# Side-chain requirements of a minibinder against an HNH endonuclease

The target is an HNH endonuclease from Paenibacillaceae, possibly a single domain of it: MREIGLKPTWGGFIRMRGKTDSGRGWYQEIDPDLAYTLVTENAAVVVNRHTIRRLYSNKEFRMLILERDKYTCYFCKQYGDTIDHLLPRAKGGHTTPDNCVCACNLCNQSKADKDLEDFMNDWPPAKGELMLDWPLL

The starting design is a 70-residue minibinder: QYSELLRQYGRARADRNMMKYWLSSSKGKGFSEEEKKEIIRKMEEHIKKLEKQIAKAEEEMLREFRGENQ

Computed backbone of the complex, before any changes:
């Protein structure tokens, strides 16, 4: 918390503000641990010691991830236009650029039925390539 | 170009997070702790290079905006 310049209010919360897709401002009080995660995972910036600002509306976030990944499924490398969480929300993952990737519908559905480690059998590249060629490969 | 640097930076960060998750899983048992640290260190080195390139590009754009060419 203090290493990124945040201090909870007397109520023990951090204020988070943002804008909807239509540009309407909003805010809410959130848990300090969530605020820390959003800032460190590049989903928000600190405005003052008690307040963060969410960087992206829902539509902006979607476009950020899809364009970053060039509409290419992270898992099978075919065309994709959905968003998938690397660490699922059920396991404590959040909707942030660090935790989200583009996925095709088939991989998104298949991953929901499997543990991540079983789904990712062929990722990353072979150990030798990883030690020598990552991330340039 | 600046937009391409931002794209590469965001992707590199997502790749690092995926690598951390994968190495922590049962699939990472084939790597020693030293190998795991070296893999992550190399990925973080790449991210830091991109951060430096982005900061430099932002500084140059700010100078042009302010008309600081003399």
């Amino acid at each position: 918390m203090r290493e990124i310049g945040l201090k909870p209010t007397w109520g023990g919360f951090i204020r988070m503000r943002g804008k909807t897709d239509s540009g309407r401002g909003w805010y809410q009080e959130i848990d300090p641990d969530l605020a820390y995660t959003l800032v460190t995972e590049n989903a928000a910036v600190v405005v003052n010691r008690h307040t963060i600002r969410r960087l992206y509306s829902n539509k902006e976030f979607r476009m950020l991830i899809l364009e970053r990944d060039k509409y290419t499924c992270y898992f099978c490398k075919q065309y994709g236009d959905t968003i998938d969480h690397l660490l699922p929300r059920a396991k404590g993952g959040h909707t942030t650029p660090d935790n989200c990737v583009c996925a095709c519908n088939l991989c998104n559905q298949s991953k929901a039925d499997k543990d991540l480690e079983d789904f990712m059998n062929d990722w990353p590249p072979a150990k030798g390539e990883l030690m020598l060629d990552w991330p340039l490969l | 170009q600046y937009s391409e640097l931002l794209r590469q930076y965001g992707r590199a960060r997502a790749d690092r997070n995926m690598m951390k998750y994968w190495l922590s899983s049962s699939k990472g048992k084939g790597f020693s702790e030293e190998e795991k640290k070296e893999i992550i260190r190399k990925m973080e080195e790449h991210i830091k290079k991109l951060e430096k390139q982005i900061a430099k590009a932002e500084e140059e754009m700010l100078r042009e905006f302010r008309g600081e060419n003399q």

In the starting complex, the binder's first helix lies across a polar stretch of the target, including R68, D69, K70 and D98, and reaches a hydrophobic patch formed by target Y74, L86, L87, M120 and W123. The binder's following loop meets target E117 and N121, and its second helix rests against the target's C-terminal segment.

Every structure and every change in binding described here comes from computation, not measurement. Each trial applies its mutations to the parent, the best design up to that point.

## Helix 1 and the adjoining loop

In trial 1, R13Q+E38Q is predicted to reduce binding sharply. In the parent, R13 on helix 1 forms a salt bridge with target D98 and hydrogen-bonds to the backbone of target T40, while E38 on helix 2 lies against target M131. The variant cannot be placed reliably. Glutamine cannot keep the salt bridge, a plausible cause, although the two mutations are not separated.

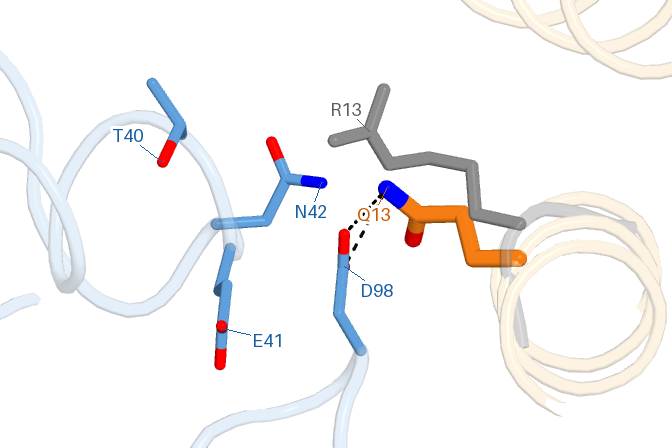
R13Q beside target T40, E41, N42 and D98, with the old side chain gray, the new one orange and target residues blue, as in all close-ups. Dashes in these pictures mark polar contacts in a single prediction; some don't hold up in repeat predictions, and the text doesn't count them.

Trial 2, Y21K+S26P, is expected to weaken binding greatly. Binder Y21 covers target L86 and L87, and S26 in the loop hydrogen-bonds to target E117 through both backbone and side chain. No dependable complex emerges. Lysine would bring a charge onto the leucines, and proline has neither a backbone NH nor a hydroxyl, so either could contribute.

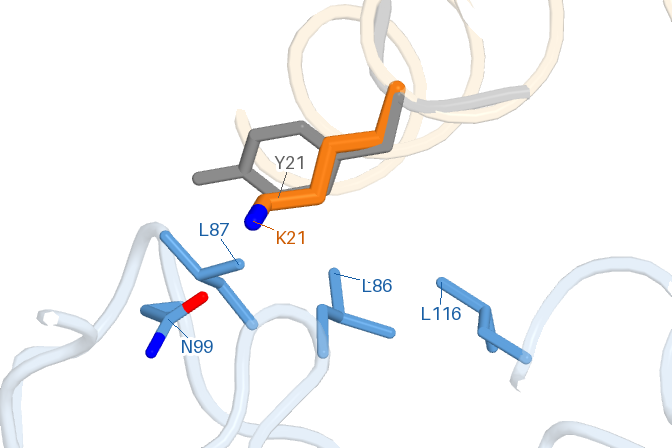
Y21K, laid onto the parent's pose, near target L86, L87, N99 and L116.

Swapped into the parent in trial 3, R7W+D15G severely impairs predicted binding. On helix 1, R7 lies along target R68 and K70, and D15 hydrogen-bonds to target Y74. The variant's placement is uncertain. Glycine removes that hydrogen-bonding group and may loosen the helix, while tryptophan may be too rigid for a charged surface.

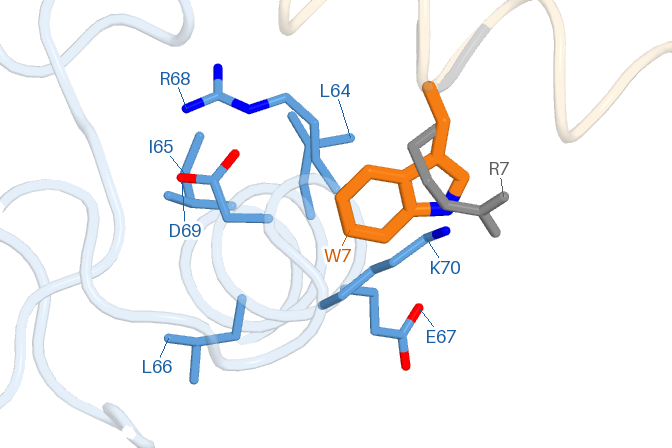
R7W, laid onto the parent's pose, beside target residues L64 to K70.

The modelled effect of A14S+W22L, in trial 4, is a large loss of binding, with no well-defined complex. Binder A14 only grazes its surroundings, which include target Y74, L86, D98 and V101. Binder W22 rests on target W123 and P124 and hydrogen-bonds to the W123 backbone. Leucine cannot make that bond, and serine adds polarity in close quarters, but their shares are unknown.

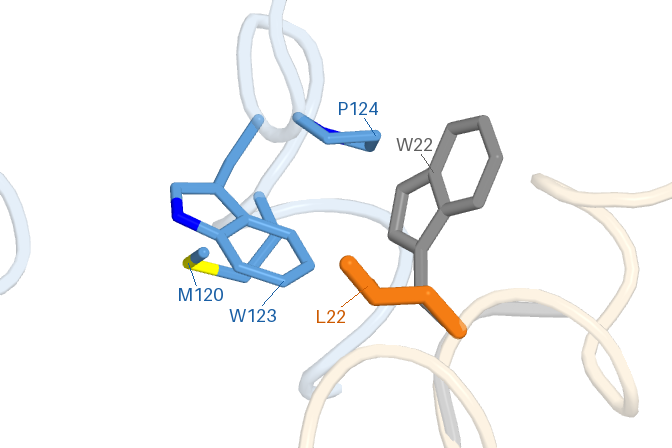
W22L, laid onto the parent's pose, near target M120, W123 and P124.

## Helix 2 and the hydrophobic patch

Trial 5, E35K+K48A, is expected to improve binding. Both positions lie on helix 2. E35 forms a salt bridge with target K127, whereas K35 has no persistent partner, and position 48 makes no lasting target contact before or after. The contacts do not explain the gain, but that salt bridge appears dispensable. Both mutations are carried forward.

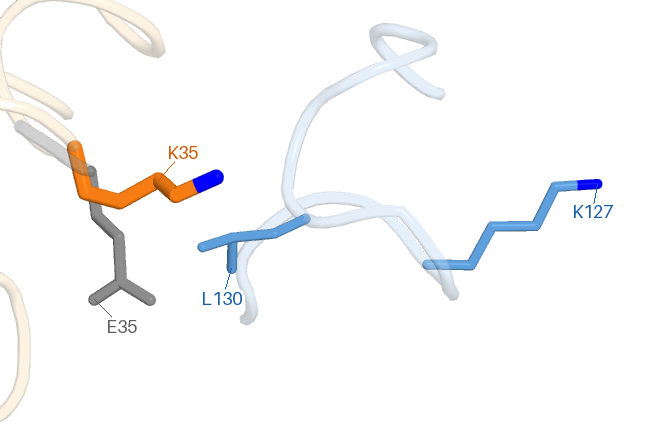
E35K near target K127 and L130.

Introduced into this new parent in trial 6, Y21L strengthens predicted binding. Leucine packs against the same target residues as tyrosine did: L86, L87 and L116. Elsewhere, binder N17 gains a hydrogen bond to target N99, and binder H46 comes to rest on target L132. A smaller, wholly nonpolar side chain probably fits these leucines better and lets the helix settle. Y21L is kept.

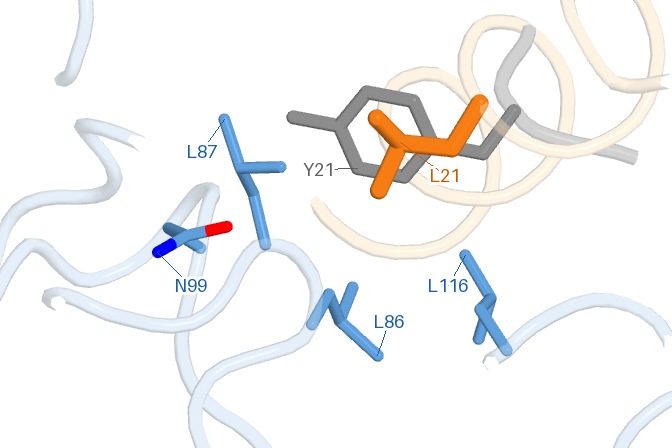
Y21L against target L86, L87, N99 and L116.

What G10S+W22L does in trial 7 is raise predicted binding. On helix 1, G10 hardly reaches target R68, whereas S10 both packs against it and hydrogen-bonds to it. L22 gives up the tryptophan's contacts with target W123 and P124 and lies on target M120, as binder K27 now does too. Binder R11, S25 and K27 lose contacts with target M131, E117 and N121, respectively.

W22L also appears in trial 4, so its effect seems to depend on the accompanying sequence. The new serine bond is a plausible source of the gain, though this trial alone cannot show it. The pair joins the parent.

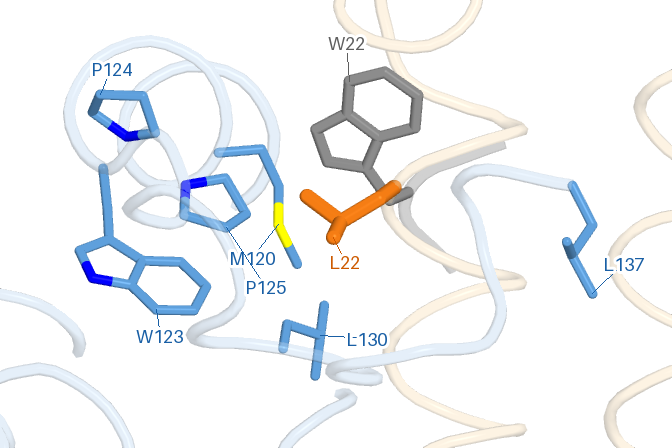
W22L among target M120, W123, P124, P125, L130 and L137.

## Contacts around target D69, Y74 and L86

In trial 8, R11N is expected to weaken binding drastically. Binder R11 lies over target R68 and Y74 and forms a salt bridge with target D69, despite the like charge of target K77 nearby. The variant adopts a different pose, in which N11 hydrogen-bonds to the backbone of target G128 and touches E129 and L130. Arginine's reach and charge, both absent in asparagine, probably help fix helix 1 in place.

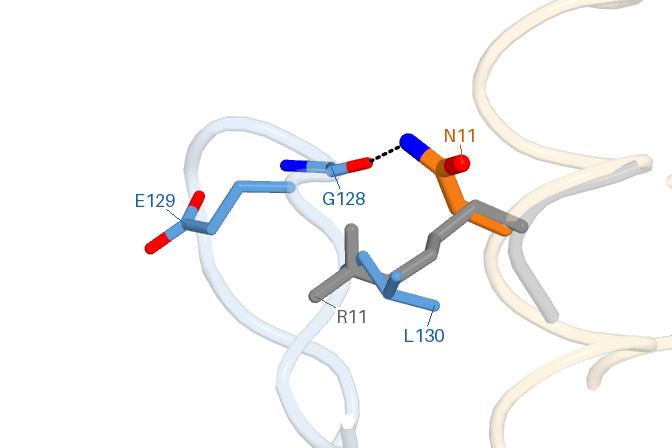
R11N near target G128, E129 and L130, with the old binder laid onto the new pose.

Placed in the parent in trial 9, D15W greatly impairs computed binding, and the binder finds no reliable position. The aspartate's hydrogen bond to target Y74 cannot be made the same way by a bulky indole. Since glycine here also accompanies a large predicted loss, the missing acceptor is a likelier common cause than bulk alone.

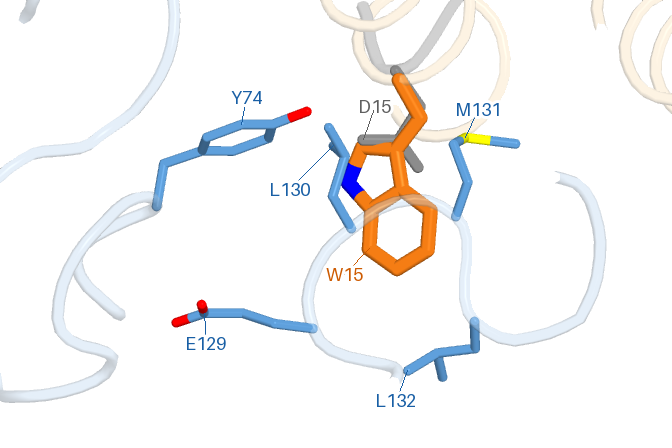
D15W, laid onto the parent's pose, near target Y74 and E129 to L132.

The predicted result of L21E+M43I, in trial 10, is much weaker binding without a credible complex. Binder L21 now sits on target L86, L87 and M120, while M43 on helix 2 only brushes target M131. Burying a carboxylate on the hydrophobic patch is the more likely penalty, in keeping with lysine in trial 2, though neither charge is tested alone.

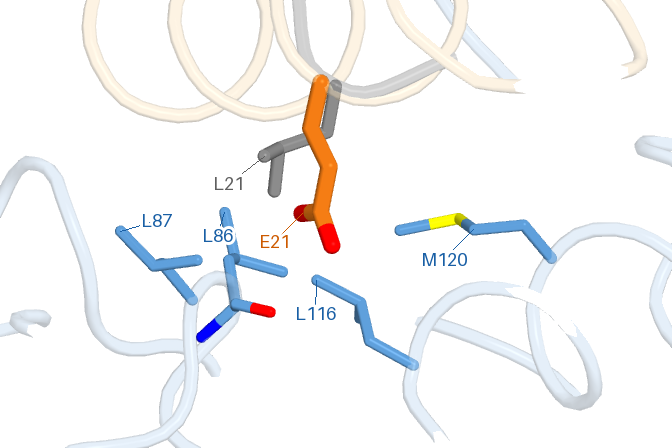
L21E, laid onto the parent's pose, near target L86, L87, L116 and M120.

## The surface between target R68 and D98

Trial 11, R7Y+I39F, is expected to weaken binding substantially. In the parent, R7 hydrogen-bonds to the backbone of target R68 and packs along R68 and K70, despite the lysine's like charge; I39 on helix 2 has no stable contact. The variant docks differently, with Y7 making no lasting contact and F39 on target M120. Losing the arginine, exposing a new aromatic group, or both may drive the shift.

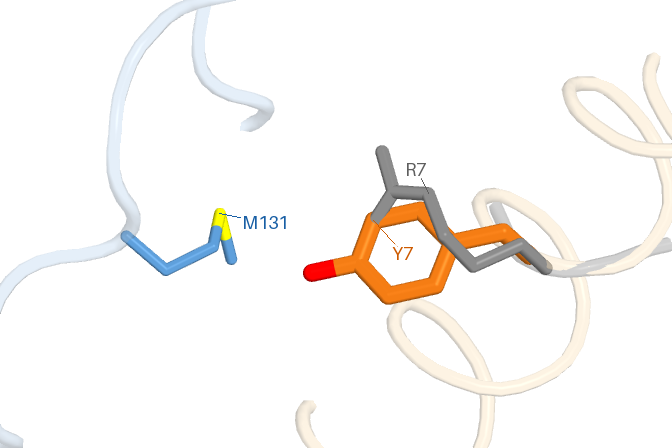
R7Y with target M131, the old binder laid onto the new pose.

Substituted into the parent in trial 12, R7W+N17Y strongly impairs predicted binding and leaves the pose unresolved. Besides the R7 contacts, it replaces binder N17, which touches target D98 and hydrogen-bonds to its backbone. Tyrosine is probably too long to reproduce that bond. Each aromatic replacement of R7 accompanies a large predicted loss, but always alongside another mutation.

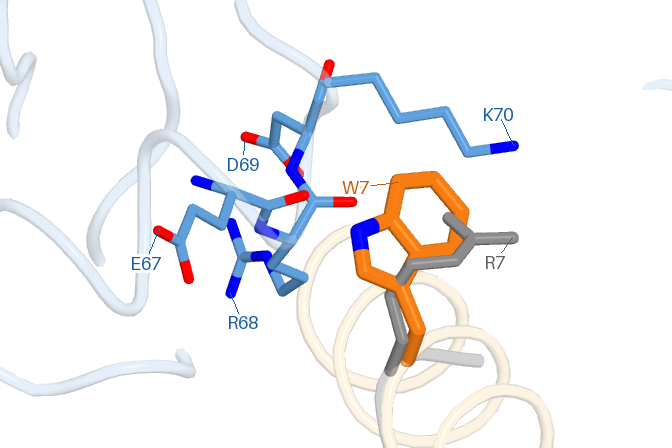
R7W, laid onto the parent's pose, beside target E67, R68, D69 and K70.

What A14R+S26Q does in trial 13 is cut modelled binding steeply. The pose changes: binder R14 forms a salt bridge with target D133, and Q26 has no regular partner, where S26 had bonded to target E117 and N121. The space around binder A14, lined by target R68, Y74, L86, P97, D98, C100 and V101, is probably too confined for arginine, although the loop mutation may also count.

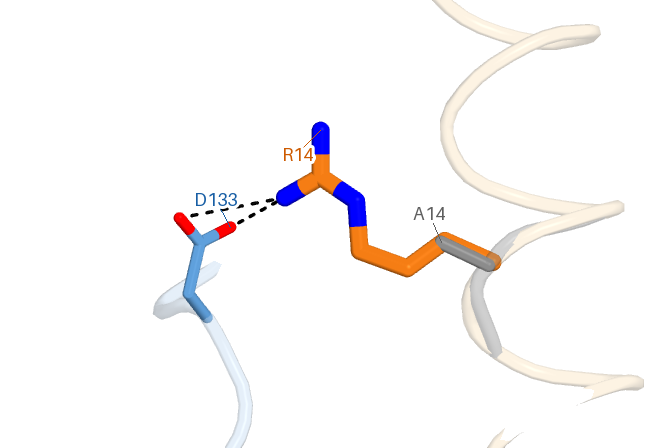
A14R near target D133, with the old binder laid onto the new pose.

In trial 14, S10G is expected to weaken binding markedly. Glycine loses the hydrogen bond and packing with target R68, and binder R11 also stops packing on that residue. This reversion isolates S10, suggesting that it, rather than L22, supplies the gain of trial 7. Serine may both hold the target arginine and steady the helix better than glycine.

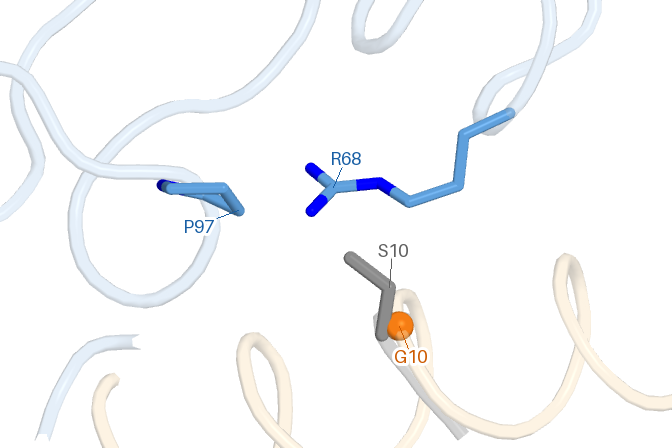
S10G beside target R68 and P97.

Swapped into the parent in trial 15, A14K+H46M heavily impairs predicted binding, and no trustworthy pose results. H46 on helix 2 has no lasting target contact in this parent, so suspicion falls on position 14. Like arginine, lysine would force a long, charged side chain into a space that alanine occupies with only light contact.

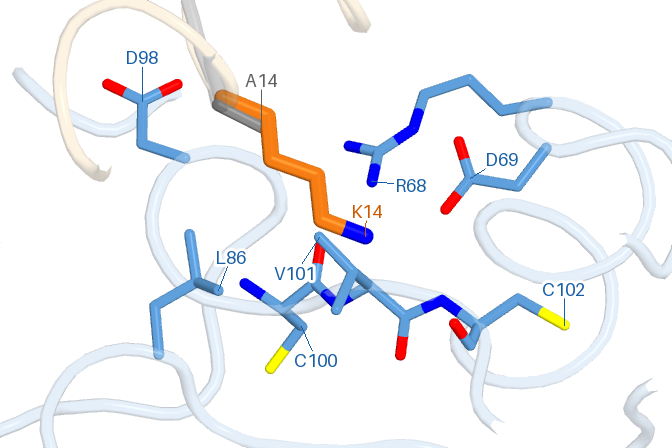
A14K, laid onto the parent's pose, among target R68, D69, L86, D98, C100, V101 and C102.

The computed effect of A14S+S26P, in trial 16, is to reduce binding. Binder S14 packs on target D98, while P26 loses the hydrogen bonds to target E117 and N121 and merely skims the latter. Those lost bonds may explain the decline. It is milder than with arginine or lysine at position 14, or in trials 2 and 4, where these same mutations have other partners and an earlier parent.

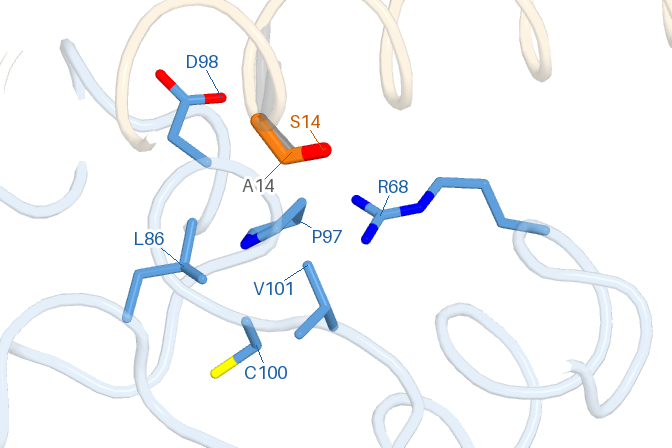
A14S among target R68, L86, P97, D98, C100 and V101.

## The resulting interface

The best design overall is that of trial 7, carrying G10S+Y21L+W22L+E35K+K48A: QYSELLRQYSRARADRNMMKLLLSSSKGKGFSEEKKKEIIRKMEEHIAKLEKQIAKAEEEMLREFRGENQ

It is predicted to bind far better than the starting design, through a confidently modelled interface.

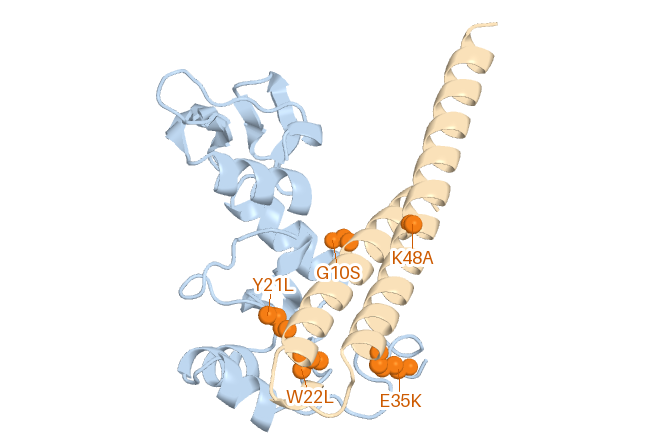
The whole final complex, with the target pale blue, the binder pale orange and side chains that differ from the start as orange spheres.

The predictions favor an interface carried by helix 1 and its loop; helix 2 retains no steady contact. At the polar end, the clearest preferences, each isolated by a single mutation, are serine at binder position 10 for target R68, arginine at 11 for target D69, and aspartate at 15 for target Y74. Paired mutations give weaker support for keeping binder R7 along target R68 and K70, R13 and N17 at target D98, a small alanine at 14, and S26 at target E117 and N121.

On the hydrophobic patch, the predictions favor leucine over tyrosine at binder position 21, covering target L86, L87 and M120. Binder M18 and L22 complete this surface, though M18 is untested and L22 shows no benefit of its own. The choices they disfavor are glycine at 10, asparagine at 11 and tryptophan at 15 and, less certainly, charge at 21, long side chains at 14, aromatic rings at 7 or 17, and proline or glutamine at 26.